The target is a cytoplasmic protein from Candidatus Komeilibacteria, and the sequence used may be only one domain of it.

Target: MMCDTKDFTDRLHRISGQISALEKMYVNKRNAQDIVQQIVAVRASLSSLAKLIVEAEVRGCIPSDASSVPVSRLVDTLFKLS

The binder is an antibody Fv, and its residues are numbered sequentially along each chain.

Starting design: VH: QVQLQESGPGLVKPSETLSLTCTVSGGSISISSYYLGWIRQPPGKGLEWIGSIYYGEITDYNPSLKSRVTISVDTSKNQFSLKMNSMTAADTAVYYCARLGSYYSSSGGYPYSVYFDYWGQGTLVTVSS VL: QSALTQPPSVSGAPGQRVAISCTGSSADSDSYGAVHWYQQLPRTAPKLLIYGGNKRPSGVPDRFSGSQSGTSASLVITGLQPEDEADYFCQSFDGINFYSVFGTGTKVTVL

Backbone model:
Amino acid sequence: MMCDTKDFTDRLHRISGQISALEKMYVNKRNAQDIVQQIVAVRASLSSLAKLIVEAEVRGCIPSDASSVPVSRLVDTLFKLS
Amino acid sequence: QVQLQESGPGLVKPSETLSLTCTVSGGSISISSYYLGWIRQPPGKGLEWIGSIYYGEITDYNPSLKSRVTISVDTSKNQFSLKMNSMTAADTAVYYCARLGSYYSSSGGYPYSVYFDYWGQGTLVTVSS
Amino acid sequence: QSALTQPPSVSGAPGQRVAISCTGSSADSDSYGAVHWYQQLPRTAPKLLIYGGNKRPSGVPDRFSGSQSGTSASLVITGLQPEDEADYFCQSFDGINFYSVFGTGTKVTVL
């Protein structure tokens, strides 16, 4: 279920690993295309994480405070990441 | 209790495409939250990682196999799929699906690693004319 | 890709201690992270034995222990029992290229 804190944490840990890999690739002088492809992968992973948050809000898994945000606004925000 | 079961043909002809599925049953966790890997073992030999899929959409592949492997998920059937093109006799092996666990440590070395915490029973695929 | 190297076999009498090494290539000396270990009993699927270098999943006896320093890891079995006769594989993850790699495997024989 999208309510799983472990899922969010696992995804964040993978993103942290991908960022660590970027540093090593640059220091090890990997070609620019490899480095850019890794940056693209990090962006995709972050976008997937944002999608997880939107899905969790739709299911009521994330505590909404006194203000409710329309799902359409969250979806609009998500598209800004692409 | 989560269970993994591989299924597919036991015999594949040379040059054809292998297609295997891994069915996830038991447990209450959606398959789209599962991290799953495919591993193979030629009879009497060691283990070779084929590839993995994360949250149903991000894939990593063994560089030596990448050109002929595709891993995907069908969430409506609780199934993960492996396709491997251009099979040869060297591809004869027991094929396993396995659930990934992630390991993370903020200290020392690389912070991120994966391991395989539940394995299916495996299915033998023989490549023969 | 680079395999993790293990001795092909080790043996011991019941009650003894055996150790299995797992050594990575020095070509990317800091590419590999935590080492994990699997037991494969005859004609069965592998089973996770140790993860994160030294952690035991629920149900794994404490006579199995792991340690790791640098590119080398070790699995130790104390109080060797007949049911420990199996193949043992180490496995790690290349933190630069994002792929998993298994060791060459070690057959443990109980004399």
């Amino acid at each position: 279920m999208m309510c799983d804190t472990k899922d969010f944490t696992d995804r964040l840990h993978r993103i942290s690993g991908q960022i660590s890999a970027l540093e090593k690739m640059y220091v090890n002088k990997r070609n620019a295309q490899d480095i850019v492809q890794q940056i693209v992968a990090v962006r995709a992973s972050l976008s997937s994480l944002a999608k997880l948050i939107v899905e969790a809000e739709v299911r009521g898994c994330i505590p909404s405070d006194a203000s409710s945000v329309p799902v359409s606004r969250l979806v609009d925000t998500l598209f800004k990441l692409s | 209790q989560v269970q993994l079961q591989e299924s597919g043909p036991g015999l594949v002809k040379p040059s054809e495409t292998l297609s295997l599925t891994c069915t996830v049953s038991g447990g209450s966790i959606s398959i789209s939250s599962y991290y799953l890997g495919w591993i193979r073992q030629p009879p009497g030999k060691g283990l070779e990682w084929i590839g993995s899929i994360y949250y149903g959409e991000i894939t990593d592949y063994n560089p030596s196999l990448k050109s002929r492997v595709t891993i995907s998920v069908d969430t409506s059937k609780n199934q993960f799929s492996l396709k491997m093109n251009s099979m040869t006799a060297a591809d004869t092996a027991v094929y396993y699906c396995a659930r990934l666990g992630s390991y993370y440590s903020s200290s020392g070395g690389y912070p991120y690693s994966v391991y395989f915490d539940y394995w299916g029973q495996g299915t033998l695929v023989t490549v023969s004319s | 890709q680079s395999a993790l190297t293990q001795p092909p076999s080790v043996s011991g009498a019941p009650g003894q201690r055996v150790a299995i090494s797992c050594t990575g290539s020095s070509a990317d000396s800091d590419s590999y992270g935590a080492v994990h270990w699997y037991q494969q009993l005859p004609r069965t699927a592998p089973k996770l034995l140790i993860y994160g270098g030294n952690k035991r999943p629920s149900g794994v006896p404490d006579r199995f222990s792991g340690s790791q320093s640098g590119t080398s890891a070790s699995l130790v079995i104390t109080g060797l029992q007949p049911e420990d006769e199996a193949d043992y594989f180490c496995q790690s993850f290349d933190g630069i290229n994002f792929y998993s790699v298994f060791g060459t495997g070690t057959k443990v024989t109980v004399l």

Every structure and every binding effect described here is a model's prediction rather than a measurement, so experiments could come out differently.

The first mutant was heavy Y104Q. In the starting design, which was the first parent, heavy Y104 sat in CDR-H3 with its ring against H13 and S16 on the target's helical face. By the model's reckoning, the Y104Q variant was a weaker binder than the parent. Heavy Q104 still reached H13 but no longer touched S16. The likely reason is that glutamine, with no ring, covered less of this surface. The parent stayed as it was.

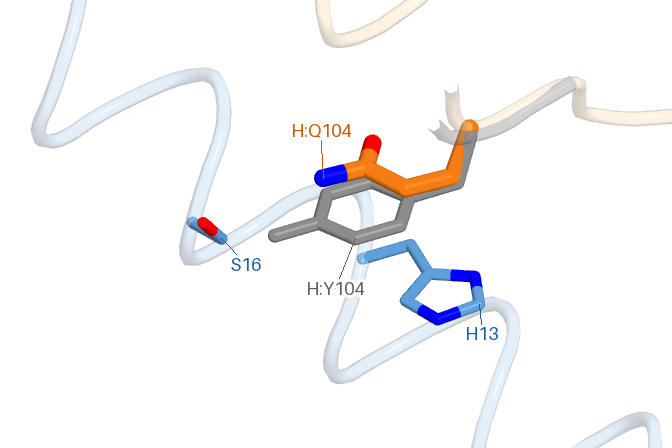
Close-up of heavy Y104Q, with the old side chain in gray, the new one in orange and target residues H13 and S16 in blue. Each close-up shows one of several predicted models, with close polar atoms joined by dashes; the text follows the consensus of the predictions, so the two can differ.

The next mutant put a much smaller side chain at the same place, heavy Y104S, again replacing the ring that lay over H13 and S16. With Y104S, the binder was expected to bind less tightly. No reliable placement emerged for the serine, so its contacts can't be read with any confidence. The result at least fits the idea that losing the bulk of tyrosine cost contact here. The swap was dropped.

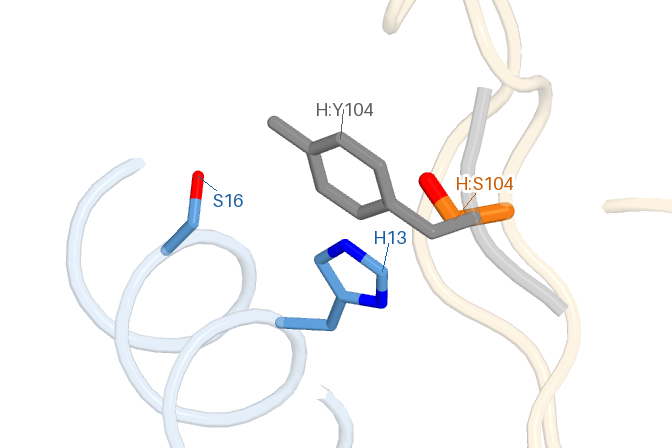
Close-up of heavy Y104S, with target residues H13 and S16.

Attention then moved to the light chain, with G95L in CDR-L3. Light G95 had no side chain to offer and only grazed G17 and A21, two small residues on a target helix. The G95L swap was predicted to render the binder stickier toward the target. Light L95 now rested on G17, probably because a greasy side chain could cover a patch that glycine left bare. The whole pose also shifted: heavy Y35 gained a hydrogen bond to D10 and heavy I58 settled on R11, while light N97 lost its hydrogen bond to R30. The gain therefore can't be pinned on the leucine's own contact alone. G95L was carried forward, and this mutant became the parent.

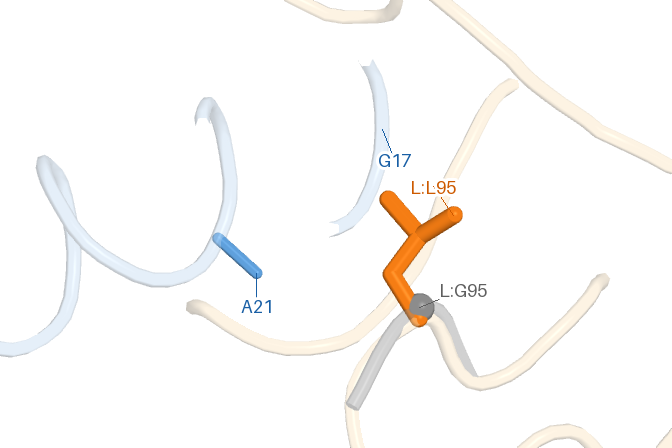
Close-up of light G95L, with the old binder laid onto the new pose and target residues G17 and A21 drawn.

Light D30L came next, in CDR-L1. In the new parent, light D30 lay against K24 and formed a salt bridge with R30, both positively charged target residues. The binder carrying D30L was predicted to underperform the parent. Light L30 made no lasting contact with the target, and the nearby backbone hydrogen bond from light A27 to R30 disappeared as well. A neutral leucine can't replace the charge pairing that aspartate offered to a basic patch, which is the likely cause. D30 was kept.

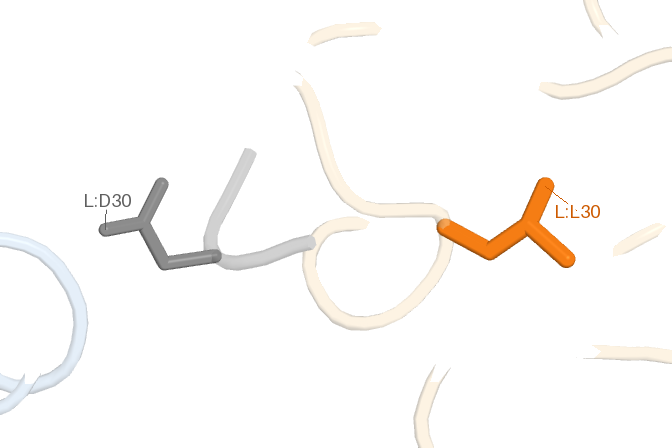
Close-up of light D30L, with the old binder laid onto the new pose and no target residue close enough to be drawn.

The following mutant combined two light-chain swaps, S29M in CDR-L1 and L95F in CDR-L3. Light S29 had no steady contact with the target, while light L95 sat on G17. Against the parent, S29M/L95F was likely to lose on binding, and by a large margin. Light M29 still found nothing to touch, whereas light F95 covered both G17 and A21. Elsewhere, heavy S102 lost its hydrogen bond to D10 and light A27 lost its backbone hydrogen bond to R30. The bulkier phenylalanine may have disturbed its surroundings, but with two swaps made together the blame can't be assigned. Neither was kept.

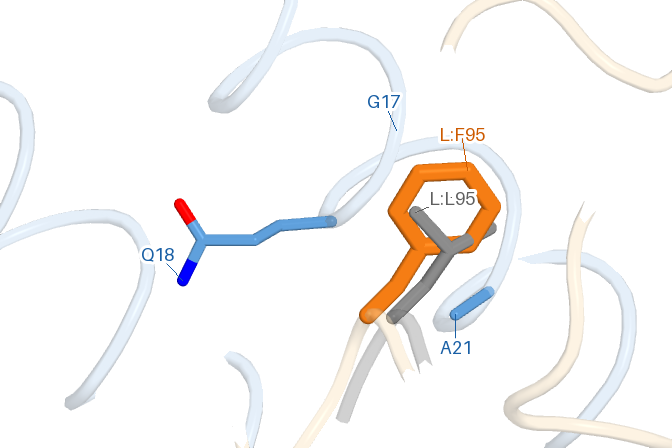
Close-up of light L95F, with target residues G17, Q18 and A21.

Heavy Y112D tested another CDR-H3 tyrosine, one whose ring lay across H13 and R14. The modeled complex suggested that Y112D, versus the parent, greatly loosened binding to the target. The aspartate had no dependable placement. On paper, a negative charge near R14 sounds attractive, so the size of the loss suggests that the broad aromatic surface mattered more here than charge. The parent kept its tyrosine.

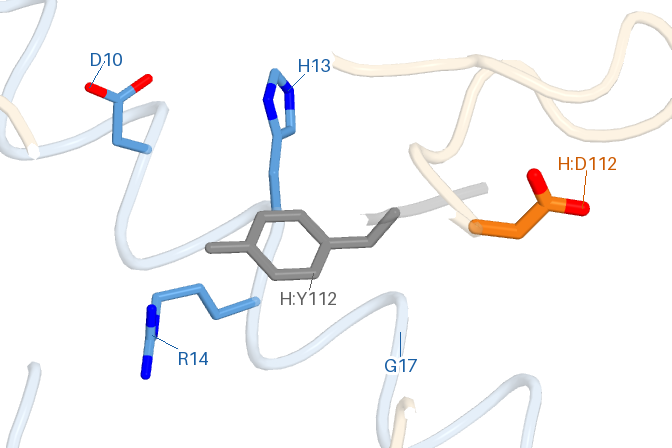
Close-up of heavy Y112D, with target residues D10, H13, R14 and G17.

Another pair followed in CDR-L3, light I96V and F98E. In the parent, light I96 lay against M25, and light F98 covered R14 and Q18. By the model's reckoning, the I96V/F98E variant was a stronger binder than the parent. Light V96 held on to M25 and added Q38, while light E98 formed a salt bridge with R14 and a hydrogen bond to Q18. Glutamate's charge suits an arginine, which probably helped, though the pair was never separated. The heavy chain gave up two contacts, a backbone hydrogen bond from G109 to K24 and P111's contact with S20. Both swaps were carried forward into a new parent.

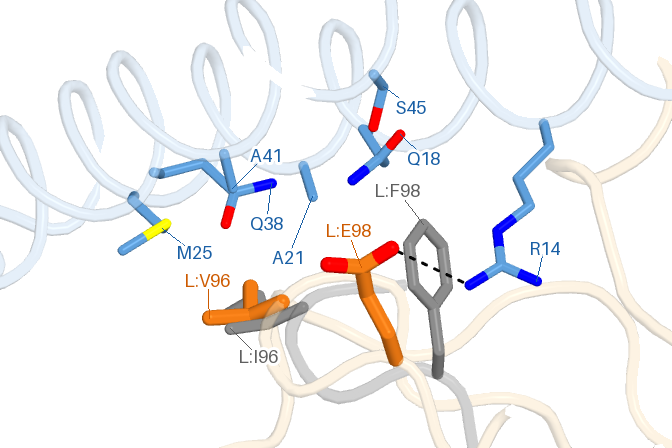
Close-up of light I96V and F98E, with target residues R14, Q18, A21, M25, Q38, A41 and S45.

Heavy Y104 was then revisited with Y104N. In this parent, the tyrosine touched only H13, having already lost S16. With Y104N, the binder was expected to bind just as tightly. Heavy N104 kept the contact with H13, although light V96 let go of M25. With S16 already out of reach, the tyrosine may simply have had less to lose than it did in the starting design. The tie gave no reason to change the parent.

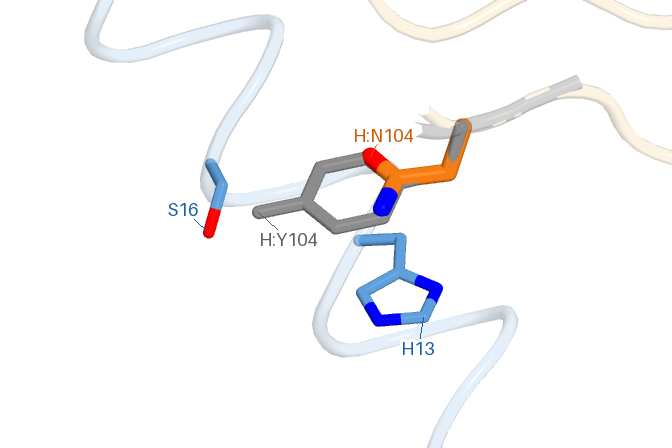
Close-up of heavy Y104N, with target residues H13 and S16.

Heavy Y35F removed a single hydroxyl in CDR-H1. Heavy Y35 had been hydrogen-bonded to D7, an acidic residue near the start of the target's helical surface. The Y35F swap was predicted to render the binder no more or less sticky toward the target. Heavy F35 made only slight contact with D7 and D10, and the hydrogen bond was gone, as phenylalanine has no hydroxyl to form it. That bond apparently contributed little to the predicted binding. The parent stayed.

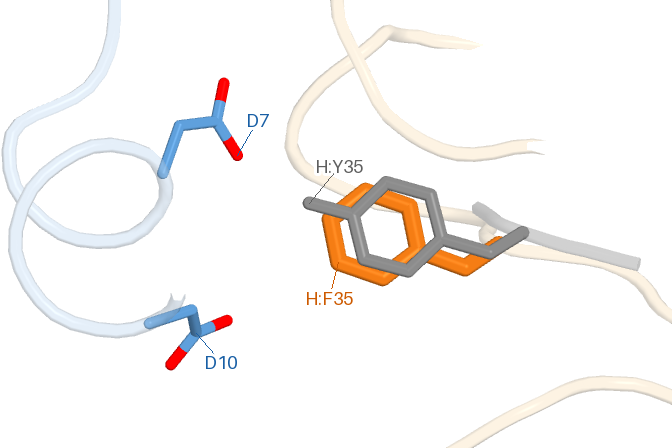
Close-up of heavy Y35F, with target residues D7 and D10.

The next mutant joined heavy Y104F to light L95D. Heavy Y104 lay against H13, while light L95 touched G17 and made a backbone hydrogen bond to Q38. The binder carrying Y104F/L95D was predicted to fall far short of the parent. Heavy F104 kept H13 and light D95 kept G17, but the pose moved, the backbone bond to Q38 broke, and light F93 and V96 lost their hold on R14 and M25. Swapping a greasy side chain for a charged one at 95 is a plausible cause, but the paired design leaves that unproven. Both swaps were discarded.

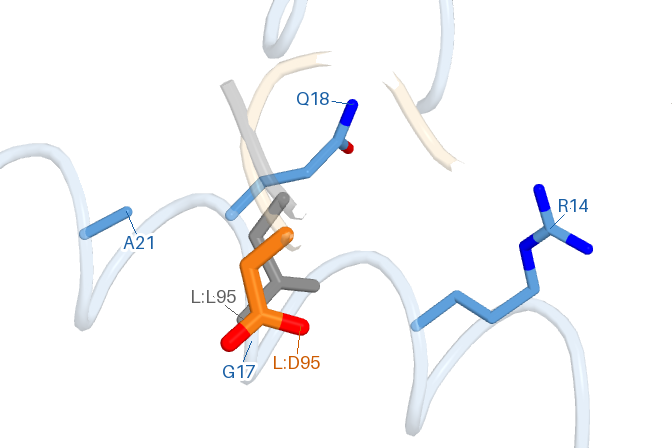
Close-up of light L95D, with target residues R14, G17, Q18 and A21.

Heavy P111K put a long, positively charged side chain in CDR-H3, where P111 had only light contact with S20 and K24. Against the parent, P111K was likely to lose on binding. Heavy K111 did lie against S20, and heavy G109 regained a backbone hydrogen bond to K24, so the contacts alone would not have forecast a loss. One possible reason is repulsion between the new lysine and the target's own K24. The proline remained.

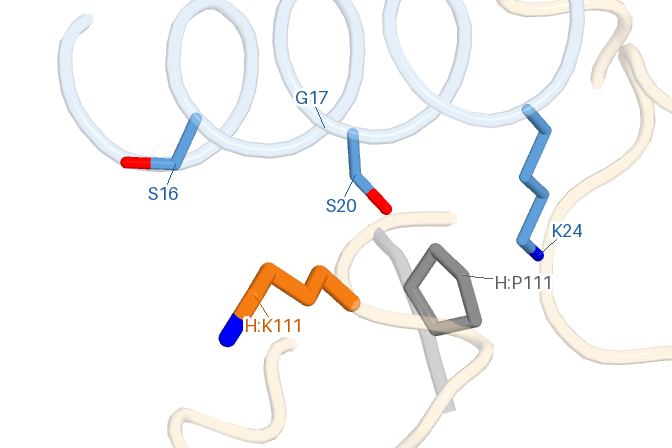
Close-up of heavy P111K, with target residues S16, G17, S20 and K24.

Light F93Y added a hydroxyl to a CDR-L3 ring that rested on R14. The modeled complex suggested that F93Y, versus the parent, loosened binding to the target. Light Y93 now hydrogen-bonded to R14, and heavy P111 and G109 gained contacts with S20 and K24. Against that, heavy Y55 lost M2, and light A27 and L95 lost their backbone hydrogen bonds to R30 and Q38. The mixed changes don't clearly explain the result, but a new polar bond was evidently no guarantee of a better prediction. F93 stayed.

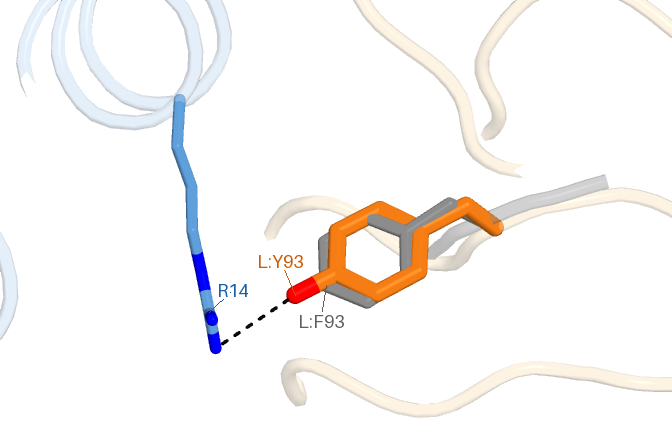
Close-up of light F93Y, with target residue R14.

Heavy Y55Q changed a CDR-H2 tyrosine that lay over M2, D7 and L52. By the model's reckoning, the Y55Q variant was as good a binder as the parent. Heavy Q55 kept only D7, and light V96 again lost M25. Fewer contacts with no predicted penalty suggests that the tyrosine's reach toward M2 and L52 counted for little. The parent was unchanged.

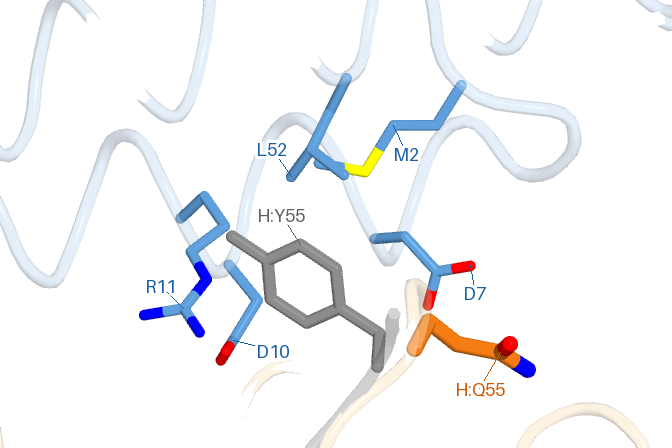
Close-up of heavy Y55Q, with target residues M2, D7, D10, R11 and L52.

Light S31N returned to CDR-L1, where S31 had no steady contact with the target. With S31N, the binder was expected to bind more tightly. Light N31 formed a hydrogen bond to R30, and its neighbor, light D30, came to rest on N28, although light V96 lost M25. Asparagine is larger than serine and still polar, which probably let it reach the arginine. S31N was carried forward, giving another new parent.

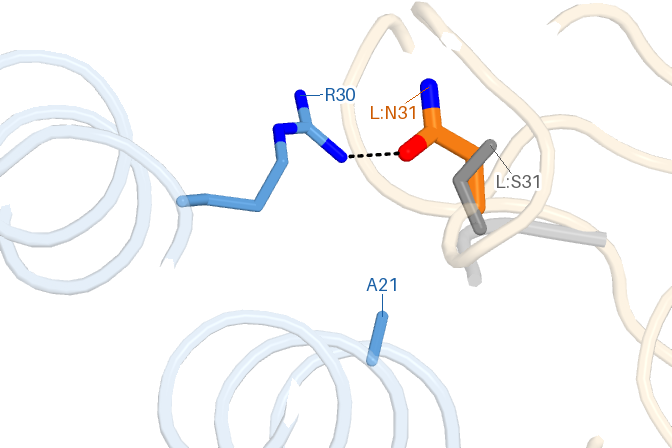
Close-up of light S31N, with target residues A21 and R30.

Light V96S then made position 96 smaller and polar. In this parent, V96 lay against Q38. The V96S swap was predicted to render the binder less sticky toward the target. Light S96 hydrogen-bonded to Q38, light L95 gained a backbone hydrogen bond to Q18, and light E98 gained a hydrogen bond to S45. Heavy Y55, however, lost its contacts with M1. The likeliest local reason is the loss of valine's greasy surface, which the new polar bonds didn't make up for. The valine was kept.

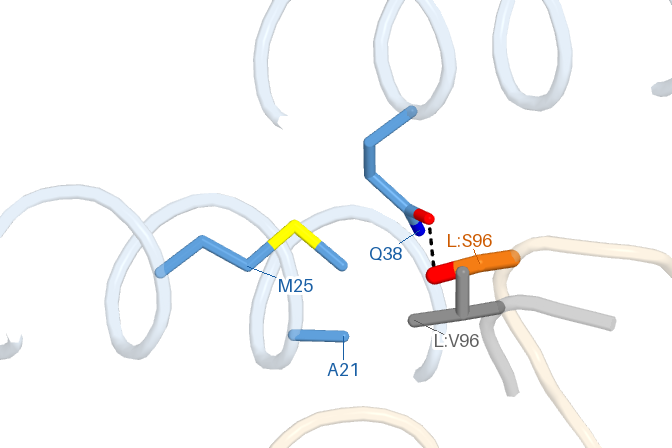
Close-up of light V96S, with target residues A21, M25 and Q38.

The last mutant was heavy Y55Q once more, now in the S31N parent. Here heavy Y55 touched M1 and D7 and hydrogen-bonded to the backbone of M1. The binder carrying Y55Q was predicted to match the parent. Heavy Q55 still lay against M1 and D7 but lost the hydrogen bond, which therefore seems to have added little. The parent stood.

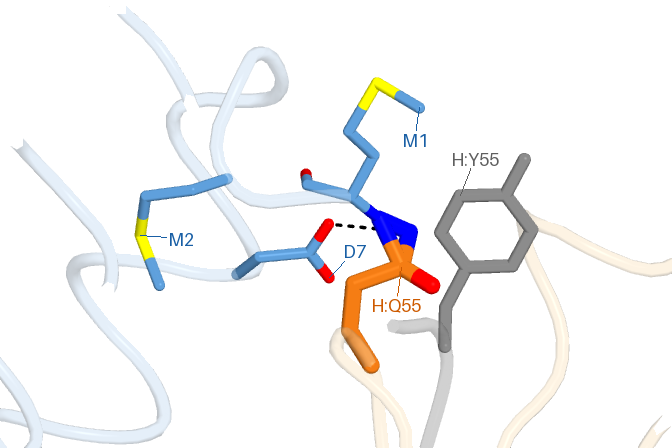
Close-up of heavy Y55Q, with target residues M1, M2 and D7.

The best design overall was therefore the S31N mutant, carrying light S31N, G95L, I96V and F98E. It was predicted to bind far better than the starting design, with moderate confidence in its modeled interface.

Final design: VH: QVQLQESGPGLVKPSETLSLTCTVSGGSISISSYYLGWIRQPPGKGLEWIGSIYYGEITDYNPSLKSRVTISVDTSKNQFSLKMNSMTAADTAVYYCARLGSYYSSSGGYPYSVYFDYWGQGTLVTVSS VL: QSALTQPPSVSGAPGQRVAISCTGSSADSDNYGAVHWYQQLPRTAPKLLIYGGNKRPSGVPDRFSGSQSGTSASLVITGLQPEDEADYFCQSFDLVNEYSVFGTGTKVTVL

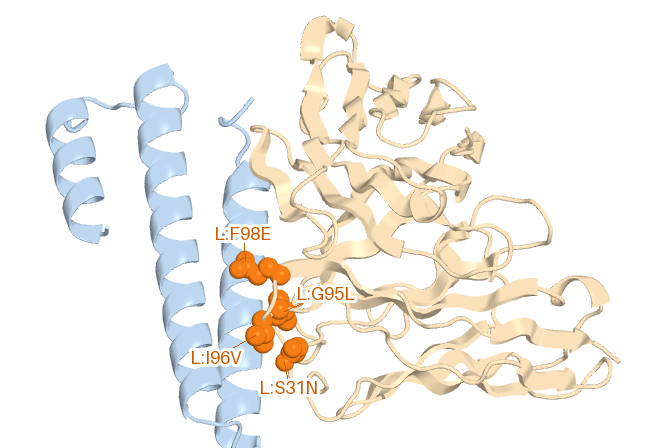
The whole final complex, with the target in pale blue, the binder in pale orange and the side chains that differ from the start as orange spheres.

Taken together, the predictions favor a binder that answers this target's basic helical face with acidic and polar side chains, set around a few greasy and aromatic ones. At light 30, an aspartate paired with R30 and K24 was worth keeping, and an asparagine at 31 added to the hold on R30. Light 98 appears to suit a glutamate facing R14 and Q18, though that swap was only tried alongside I96V.

Between those charges, light 95 favored leucine over glycine against G17. Phenylalanine and aspartate there both came with large predicted losses, but each arrived with a second swap, so the warning is tentative. Light 96 favored valine over serine, and light 93 favored phenylalanine over tyrosine.

On the heavy chain, Y112 looks like the aromatic anchor over H13 and R14, and aspartate is best avoided there. Y104 was less strict: glutamine and serine were predicted to hurt in the starting design, yet asparagine tied later. Y35 and Y55 tolerated phenylalanine and glutamine respectively, which makes them reasonable places to vary. A lysine at 111, close to the target's K24, is not favored. Heavy D60, modeled in a salt bridge with R14, and heavy S102, hydrogen-bonded to D10, were never changed, so their importance remains untested.